# Antibody Fv variants against ribosomal protein bS16

Target, small ribosomal subunit protein bS16: MLKIRLARHGRKGRPFYRVVVQDSRNARDGRFVERVGHYDPLTDPATFEVDAERIKHWLSHGAQPTETVHRFLAKEGLIEPFQPKPRSKRAEAKKAAAAAAAAAASDE

Starting Fv, numbered sequentially along each chain: VH: EVQLVQSGAEVKKPGASVKVSCKASGYTFTNSNMHWVRQAPGQGLEWIGYIRPRYNKATYARKFQGRVTMTADTSTSTVYMELSSLRSEDTAVYYCARGSPFSPGAFGYWGQGTLVTVSS VL: DVQVTQSPSSLSASVGDRVTITCRSSQSFYDSDGEYLFSWYLHKPGKAPQLLIYEASSRASGVPDRFSGSGSGTDFTLTISSLQPEDFATYYCQQTDRGISTFGQGTKVEIK

The predicted pose of the binder on its target:
């Protein structure tokens, strides 16, 4: 399965990331298929820049962004915003029971 | 194809202001930063600053802080650079340049340049 | 603030010569990424600058292989292995840190 993810660079505590397409079976620092952008958290605001055509290409070929990359891509208008998953009936029933006992909540 | 098209040459008197435009096409305007670089006659390239169009927020080189304002209009995919309190040493060709999505600071695409002449 | 010193300011050369231009940054980046944010440009009068090298050693699209970049730490080099007539121009190095770019003063390569 192909992922679109942040690959960390800047090994001496200066965080800097490349946005890469990588097969999920590879090691995190292993080979990737393509560099498609970068992320610099140290600019104000943080910089996220990608090649929109290459992103659209890989999304159309089934590549799945990580949750973090998905949020950035949605902010840039390249993908629909991440939507909370509808809670399953079992999860809703469990949450309702927990709320009756202690007002605790579970997530999706 | 990425294109950056700038406004035409300007002649200004000292003390005036100039506003140069840069219209972008061929990419998603809000996905890249836009930089401004100038070259005075007989001088080297000088970085002025950049704007982040998504946030309409700019960062300026210290030399220009207080005299330069950059803005972006996402509806027209256009950035503007306004330089105030002009002096003769501000006579230069002004370029807009797109930051690379792959490598920050790699300016692979440039506007054609706008000559600003400041003369009394 | 980062300061970038480029040398020489100018040089004269003939077609076919090997040309070397150097830049020194006042600050080093990461061990592996120090070169990442270092670029080289070619600039001719009346034209926009042209990116030659990015990330210290990567050639930009369409740039002939006679152009090469190298360097680490604070010292970076552009080499033109065999100068061609179209290579007579002014060359600039550039360092970027946290979105802020700094250009070297330029090196004018003139025909001998």
């Amino acid at each position: 399965m192909l992922k679109i993810r942040l690959a960390r660079h800047g090994r001496k505590g200066r965080p800097f990331y490349r946005v890469v397409v990588q097969d999920s079976r590879n090691a995190r620092d292993g080979r990737f298929v393509e560099r498609v952008g970068h992320y610099d958290p140290l600019t104000d605001p943080a910089t996220f820049e990608v090649d929109a055509e290459r992103i659209k290409h890989w999304l159309s070929h089934g590549a799945q962004p990580t949750e973090t990359v998905h949020r950035f891509l949605a902010k840039e208008g390249l993908i629909e915003p991440f939507q909370p998953k509808p809670r399953s009936k079992r999860a809703e029933a469990k949450k309702a029971a927990a709320a009756a006992a202690a007002a605790a909540a579970s997530d999706e | 194809e990425v294109q950056l098209v700038q406004s035409g040459a300007e002649v200004k008197k000292p003390g005036a202001s100039v506003k140069v435009s840069c219209k972008a096409s061929g990419y998603t305007f809000t996905n890249s930063n836009m930089h401004w670089v100038r070259q005075a006659p007989g001088q080297g390239l000088e970085w002025i600053g950049y704007i982040r169009p998504r946030y309409n927020k700019a960062t300026y080189a210290r030399k220009f802080q207080g005299r330069v304002t950059m803005t972006a209009d996402t509806s027209t995919s256009t950035v503007y650079m306004e330089l105030s309190s002009l002096r003769s040493e501000d006579t230069a060709v002004y370029y807009c340049a797109r930051g690379s999505p792959f490598s920050p600071g790699a300016f692979g695409y440039w506007g054609q340049g706008t000559l600003v002449t400041v003369s009394s | 603030d980062v300061q970038v010193t480029q040398s020489p300011s100018s040089l004269s050369a003939s077609v076919g010569d090997r040309v070397t231009i150097t830049c020194r940054s006042s600050q080093s980046f990461y061990d592996s990424d120090g070169e990442y944010l270092f670029s080289w440009y070619l600039h001719k009068p009346g034209k926009a600058p042209q990116l030659l090298i990015y990330e210290a050693s990567s050639r930009a699209s369409g740039v002939p292989d006679r152009f090469s970049g190298s360097g680490s730490g604070t010292d970076f080099t552009l080499t033109i292995s065999s100068l061609q007539p179209e290579d007579f121009a002014t060359y600039y190095c550039q360092q970027t840190d946290r979105g802020i770019s700094t250009f070297g003063q330029g090196t004018k390569v003139e025909i001998k």

All structures and binding effects here were computed, not measured, and may be mistaken.

## 1. VH F102L

In CDR-H3, F102 lay against target R35, V36 and D51, and its backbone hydrogen-bonded to R35. With leucine, computed binding went up, and the mutant became the current lead. L102 kept the V36 contact and the bond to R35 and added a backbone bond to target R18, while VH N33 lost a hydrogen bond to target E49. A smaller side chain may have let the loop settle closer to the arginines.

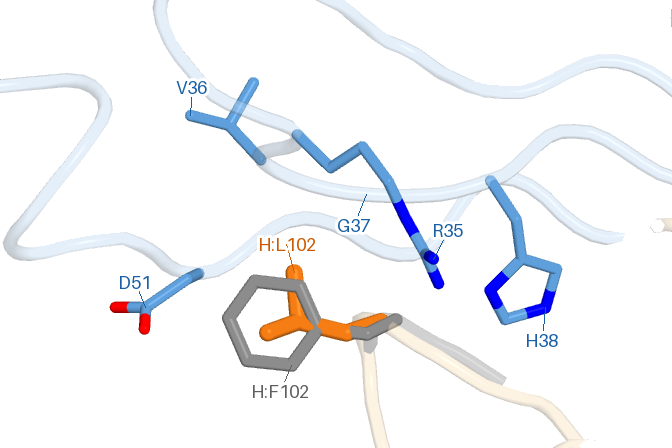
VH F102L near target R35, V36 and D51, with the old side chain gray, the new one orange and target residues blue. In every panel, a dashed line is a polar contact in that particular model; the discussion ignores those that don't recur across predictions.

## 2. VL D31E/D97W

D31 in CDR-L1 only grazed target R11, whereas D97 in CDR-L3 formed a salt bridge with target R14. The double mutant scored below the current lead. Neither new residue held a steady contact, and VH L102 lost its bond to target R18. Giving up the charge pair with R14 was the likeliest cost, though the mutations were not separated.

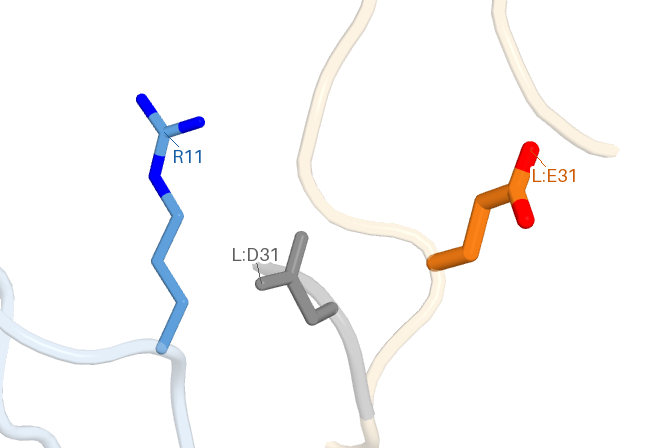
VL D31E beside target R11.

## 3. VH S32L

S32 in CDR-H1 hardly reached target E49. The leucine mutant came out far ahead in the prediction and became the current lead. L32 rested against E49, as did neighbouring VH N33. New hydrogen bonds joined N33 to target T47 and VH Y50 to the target P45 backbone, although VH P101 lost its backbone pairing with target H38. Leucine probably covered the nonpolar stem of E49, which serine was too short to do.

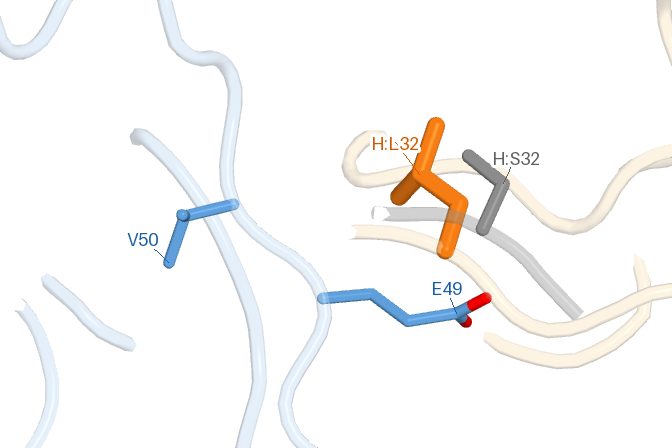
VH S32L with target E49 and V50.

## 4. VH N31S/R52Q

N31 in CDR-H1 hydrogen-bonded to target E76. R52 in CDR-H2 formed a salt bridge with that glutamate, touched target P45 and A46, and bonded to the A46 backbone. The pair outperformed the current lead in silico and was carried forward.

S31 still bonded to E76 and also paired backbone to backbone with V50, in a target strand. Q52 lay against P45 and bonded to its backbone, while VH R54 gained a bond to the target F48 backbone. The shorter side chains may have allowed a closer fit along the target's main chain, but neither could be credited alone.

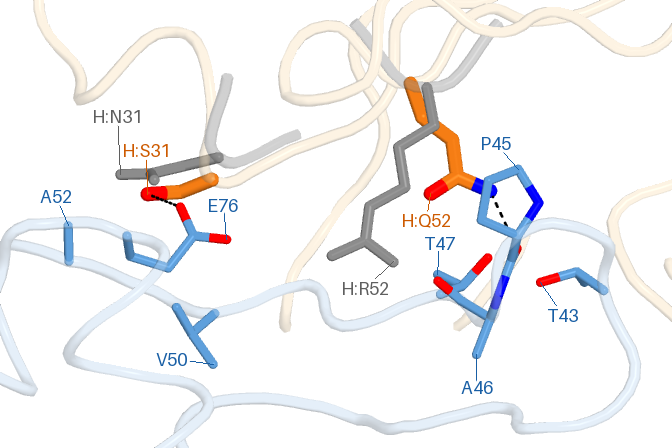
VH N31S/R52Q among target P45, A46, V50 and E76.

## 5. VL R98K

R98 in CDR-L3 sat near another positive charge, target R14. Lysine scored level with the current lead and was not kept. K98 leaned on target R14 and L42 but was still positive, so any repulsion presumably remained.

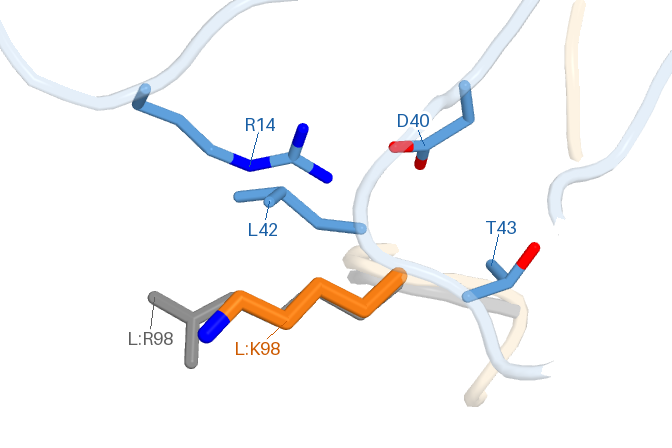
VL R98K near target R14, D40 and L42.

## 6. VH L102Q

In the current lead, L102 bonded to target R18 and R35 through its backbone. Glutamine left computed binding about the same, and leucine stayed. Q102 retained the bond to R18 but not to R35. A position working mainly through its backbone could plausibly accept either a polar or a nonpolar side chain of this size.

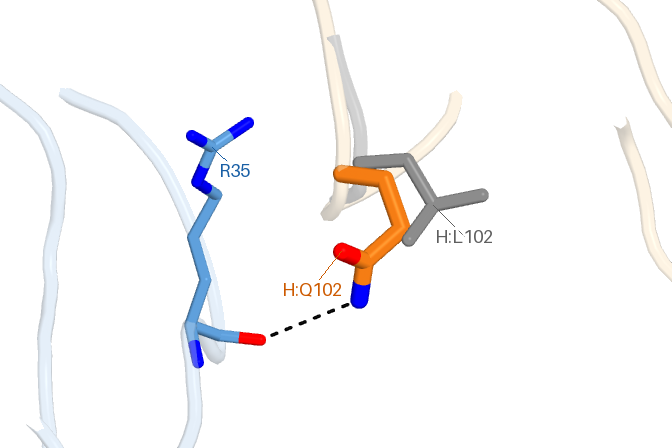
VH L102Q beside target R35.

## 7. VH L32V/P104I

L32 covered target E49, and P104 in CDR-H3 nestled against target F16 and H38. This mutant came out behind in the prediction. V32 and I104 kept the same partners, so their contacts did not explain the drop. Valine's shorter reach or the loss of proline's rigidity might have contributed.

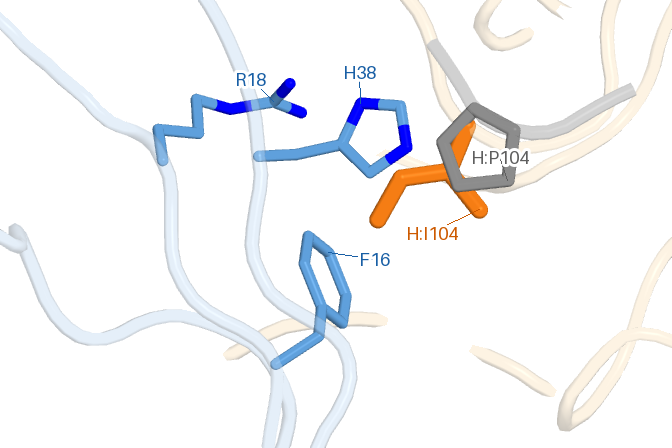
VH P104I with target F16, R18 and H38.

## 8. VH Q52F

Q52 touched P45, in a target loop, and hydrogen-bonded to its backbone. Computed binding went down with phenylalanine. The ring still met P45 but could not supply the hydrogen bond, and the salt bridge from VL D97 to target R14 also disappeared. An exposed stretch of backbone probably suited an amide better than a bulky nonpolar group.

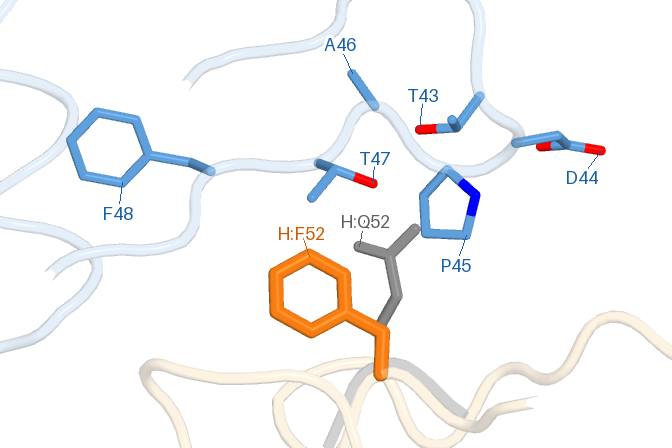
VH Q52F alongside target T43 through F48.

## 9. VL D31N

In the current lead's model, D31 formed a salt bridge with target R18. Its neutral counterpart came out even in the prediction and was set aside. N31 only brushed target H9 and G10. The bridge seemed dispensable, perhaps because VL E35 and E55 also paired with R18.

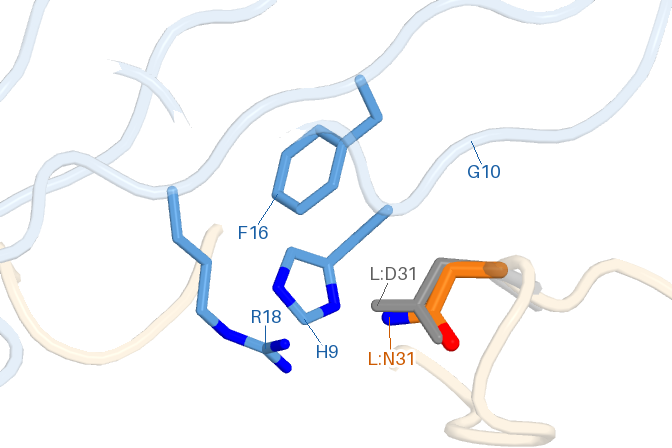
VL D31N near target H9, G10 and R18.

## 10. VL E35D

E35 in CDR-L1 made salt bridges with target R18 and R35. Shortening it made no clear difference in silico, and the current lead stood. D35 stayed paired with R18 and exchanged R35 for a hydrogen bond to target H9, possibly an even trade.

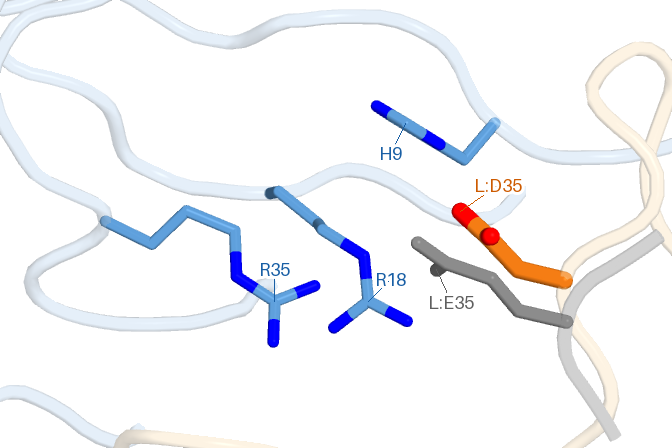
VL E35D with target H9, R18 and R35.

## 11. VH S31T/P101L

S31 bonded to target E76 and the V50 backbone, while P101 in CDR-H3 rested on target V50 and D51. Together the mutations underperformed the current lead in silico. T31 remained bonded to V50 but touched E76 without hydrogen-bonding to it. L101 kept proline's partners, yet the adjacent VH S100 lost its backbone bond to target H38. Either the missing E76 bonds or a shifted CDR-H3 could have been responsible.

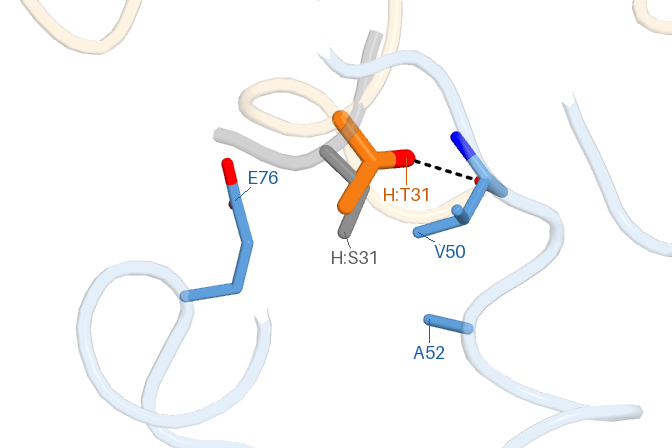
VH S31T near target V50, A52 and E76.

## 12. VL D31S

D31, the salt-bridge partner of target R18, was changed to serine. The mutant scored on a par with the current lead and was not adopted. S31 made only glancing contact with target G10. As with asparagine, the charge here appeared unnecessary.

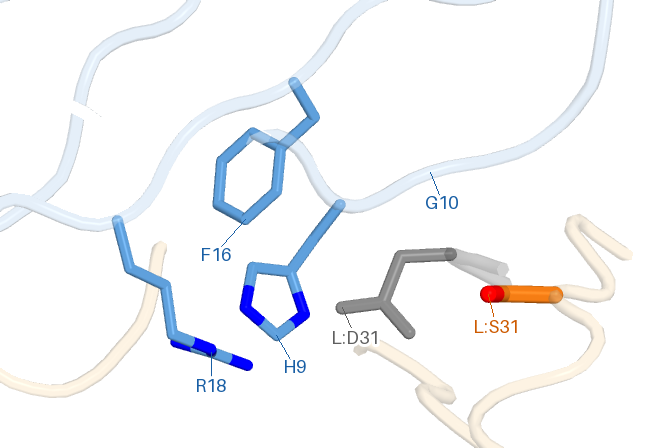
VL D31S with target H9, G10, F16 and R18.

## 13. VL S28G

S28 in CDR-L1 had no lasting contact with the target. Computed binding held steady with glycine, and serine was retained. G28 made no steady contact either, as might be expected away from the interface. VH R54 switched from the backbone of target F48 to that of K75 at no evident cost.

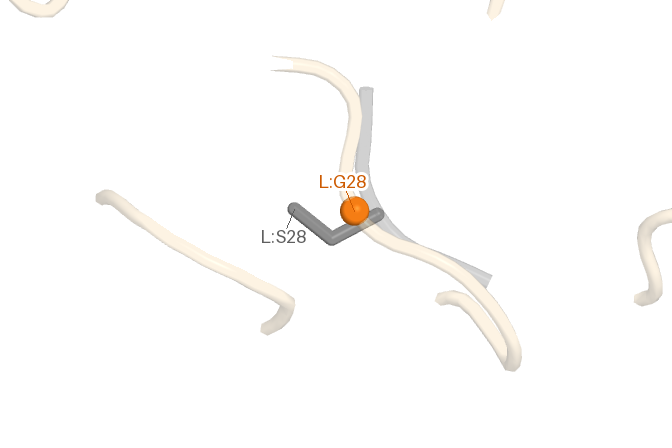
VL S28G, with no target residue close enough to draw.

## 14. VH N33H

N33 in CDR-H1 lay against target E49 and bonded to it through its own backbone. Histidine came out neither ahead nor behind in the prediction, leaving the current lead in place. H33 preserved those interactions and also touched target T47, while some CDR-L1 contacts dropped away. The tolerance made sense for a bond that needed no particular side chain.

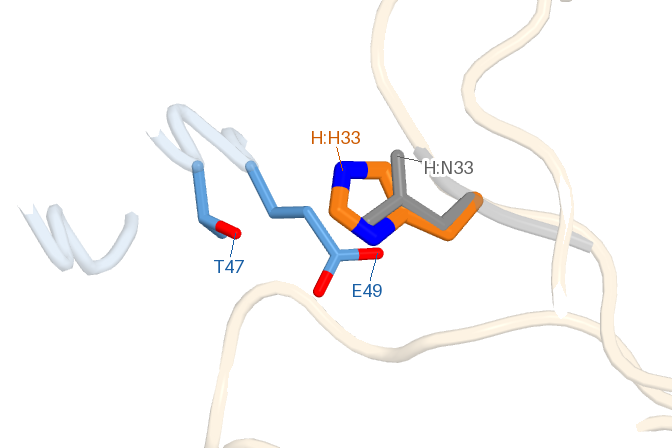
VH N33H beside target T47 and E49.

## 15. VH P101I/VL S32L

VH P101 sat on target V50 and D51, and VL S32 in CDR-L1 hydrogen-bonded to the backbone of target H9 and G10. The combination scored below the current lead. VH I101 additionally reached target V36, but VH S100 again lost its bond to target H38. VL L32, lacking a hydroxyl, kept only its backbone pairing with H9. The repeated H38 loss suggested that proline shaped CDR-H3, although its effect was not isolated.

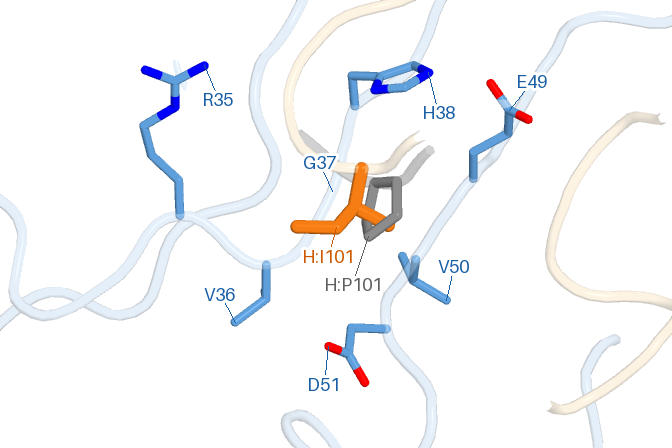
VH P101I among target V36, H38, V50 and D51.

## 16. VL D33T

D33 in CDR-L1 hydrogen-bonded to target H9. Threonine matched the current lead in silico and was not carried forward. T33 rested against the histidine instead, which may have offset the lost bond.

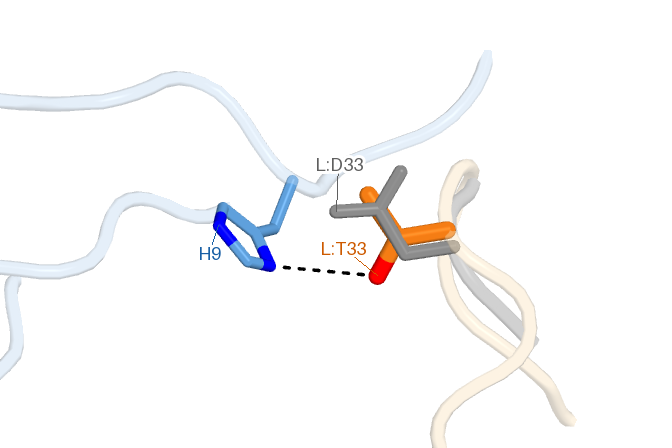
VL D33T beside target H9.

## 17. VH Q52W

Tryptophan replaced the glutamine that touched target P45 and bonded to its backbone. Computed binding went down sharply. W52 spread across target P45, A46, T47 and F48, but the hydrogen bond was gone and VH Y55 lost contact with P45. As with phenylalanine, an aromatic ring seemed a poor substitute for the amide, and this larger one probably also crowded CDR-H2.

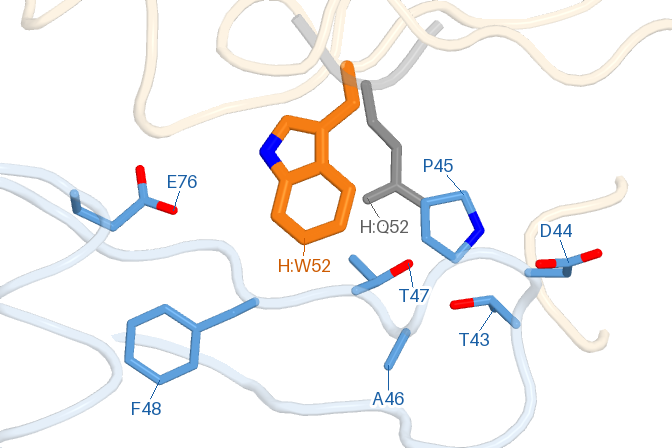
VH Q52W with target T43 through F48 and E76.

## 18. VL E35Q

E35, paired with target R18 and R35, was exchanged for its uncharged amide. The mutant scored about the same as the current lead and was not kept. Q35 had no steady target contact. The acids remaining nearby, VL D31 and E55, may have been enough for this basic patch.

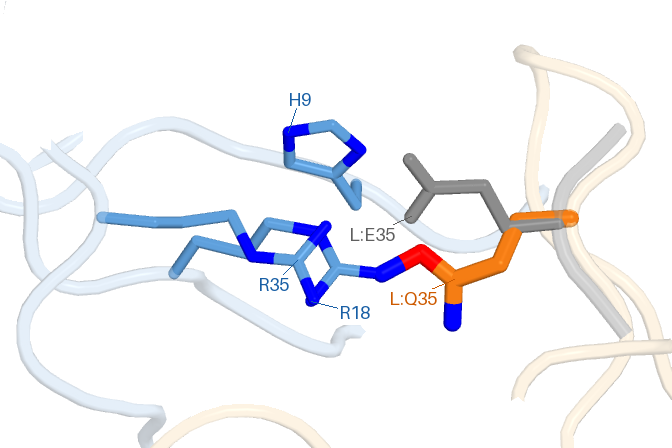
VL E35Q near target H9, R18 and R35.

## What the predictions favored

The best design carried VH N31S/S32L/R52Q/F102L with VL unchanged, and came out far ahead of the start, with a confidently predicted interface.

Its sequence: VH: EVQLVQSGAEVKKPGASVKVSCKASGYTFTSLNMHWVRQAPGQGLEWIGYIQPRYNKATYARKFQGRVTMTADTSTSTVYMELSSLRSEDTAVYYCARGSPLSPGAFGYWGQGTLVTVSS VL: DVQVTQSPSSLSASVGDRVTITCRSSQSFYDSDGEYLFSWYLHKPGKAPQLLIYEASSRASGVPDRFSGSGSGTDFTLTISSLQPEDFATYYCQQTDRGISTFGQGTKVEIK

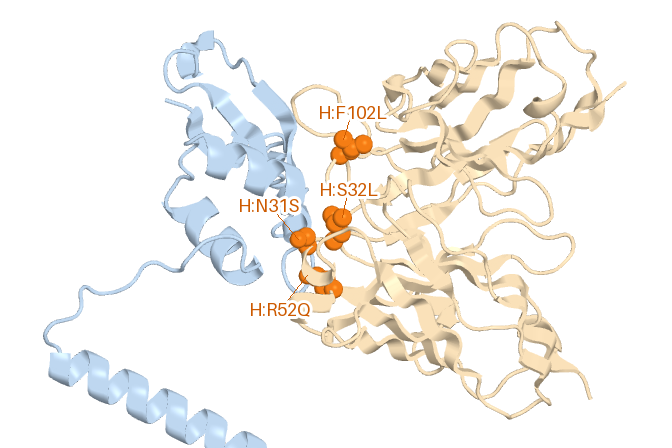
The whole final complex, with the target pale blue, the binder pale orange and side chains that differ from the start as orange spheres.

The predictions favored a close fit of CDR-H1 along target E49 and V50. The clearest gain came from leucine at VH 32, a nonpolar side chain long enough to cover E49. Serine at VH 31 and glutamine at VH 52 were favored as a pair, offering hydrogen bonds to target V50, E76 and P45 without much bulk. In CDR-H3, a medium-sized side chain at VH 102, leucine or glutamine, suited the site better than phenylalanine. The prolines at VH 101 and 104, facing target V50/D51 and F16/H38, looked worth keeping, though they were replaced only in double mutants.

VL supplied acids opposite target R14, R18 and R35. The charge at VL 31 or 35 could be removed singly at no clear predicted cost, and VL E55 went untested. The bridge from VL D97 to R14 may have mattered more, since the mutants that lost it fell behind, albeit with other changes.

The main thing to avoid was an aromatic residue at VH 52. Tryptophan there touched more of the target yet scored far below glutamine, suggesting that the loop around target P45 called for a slim hydrogen-bonding partner.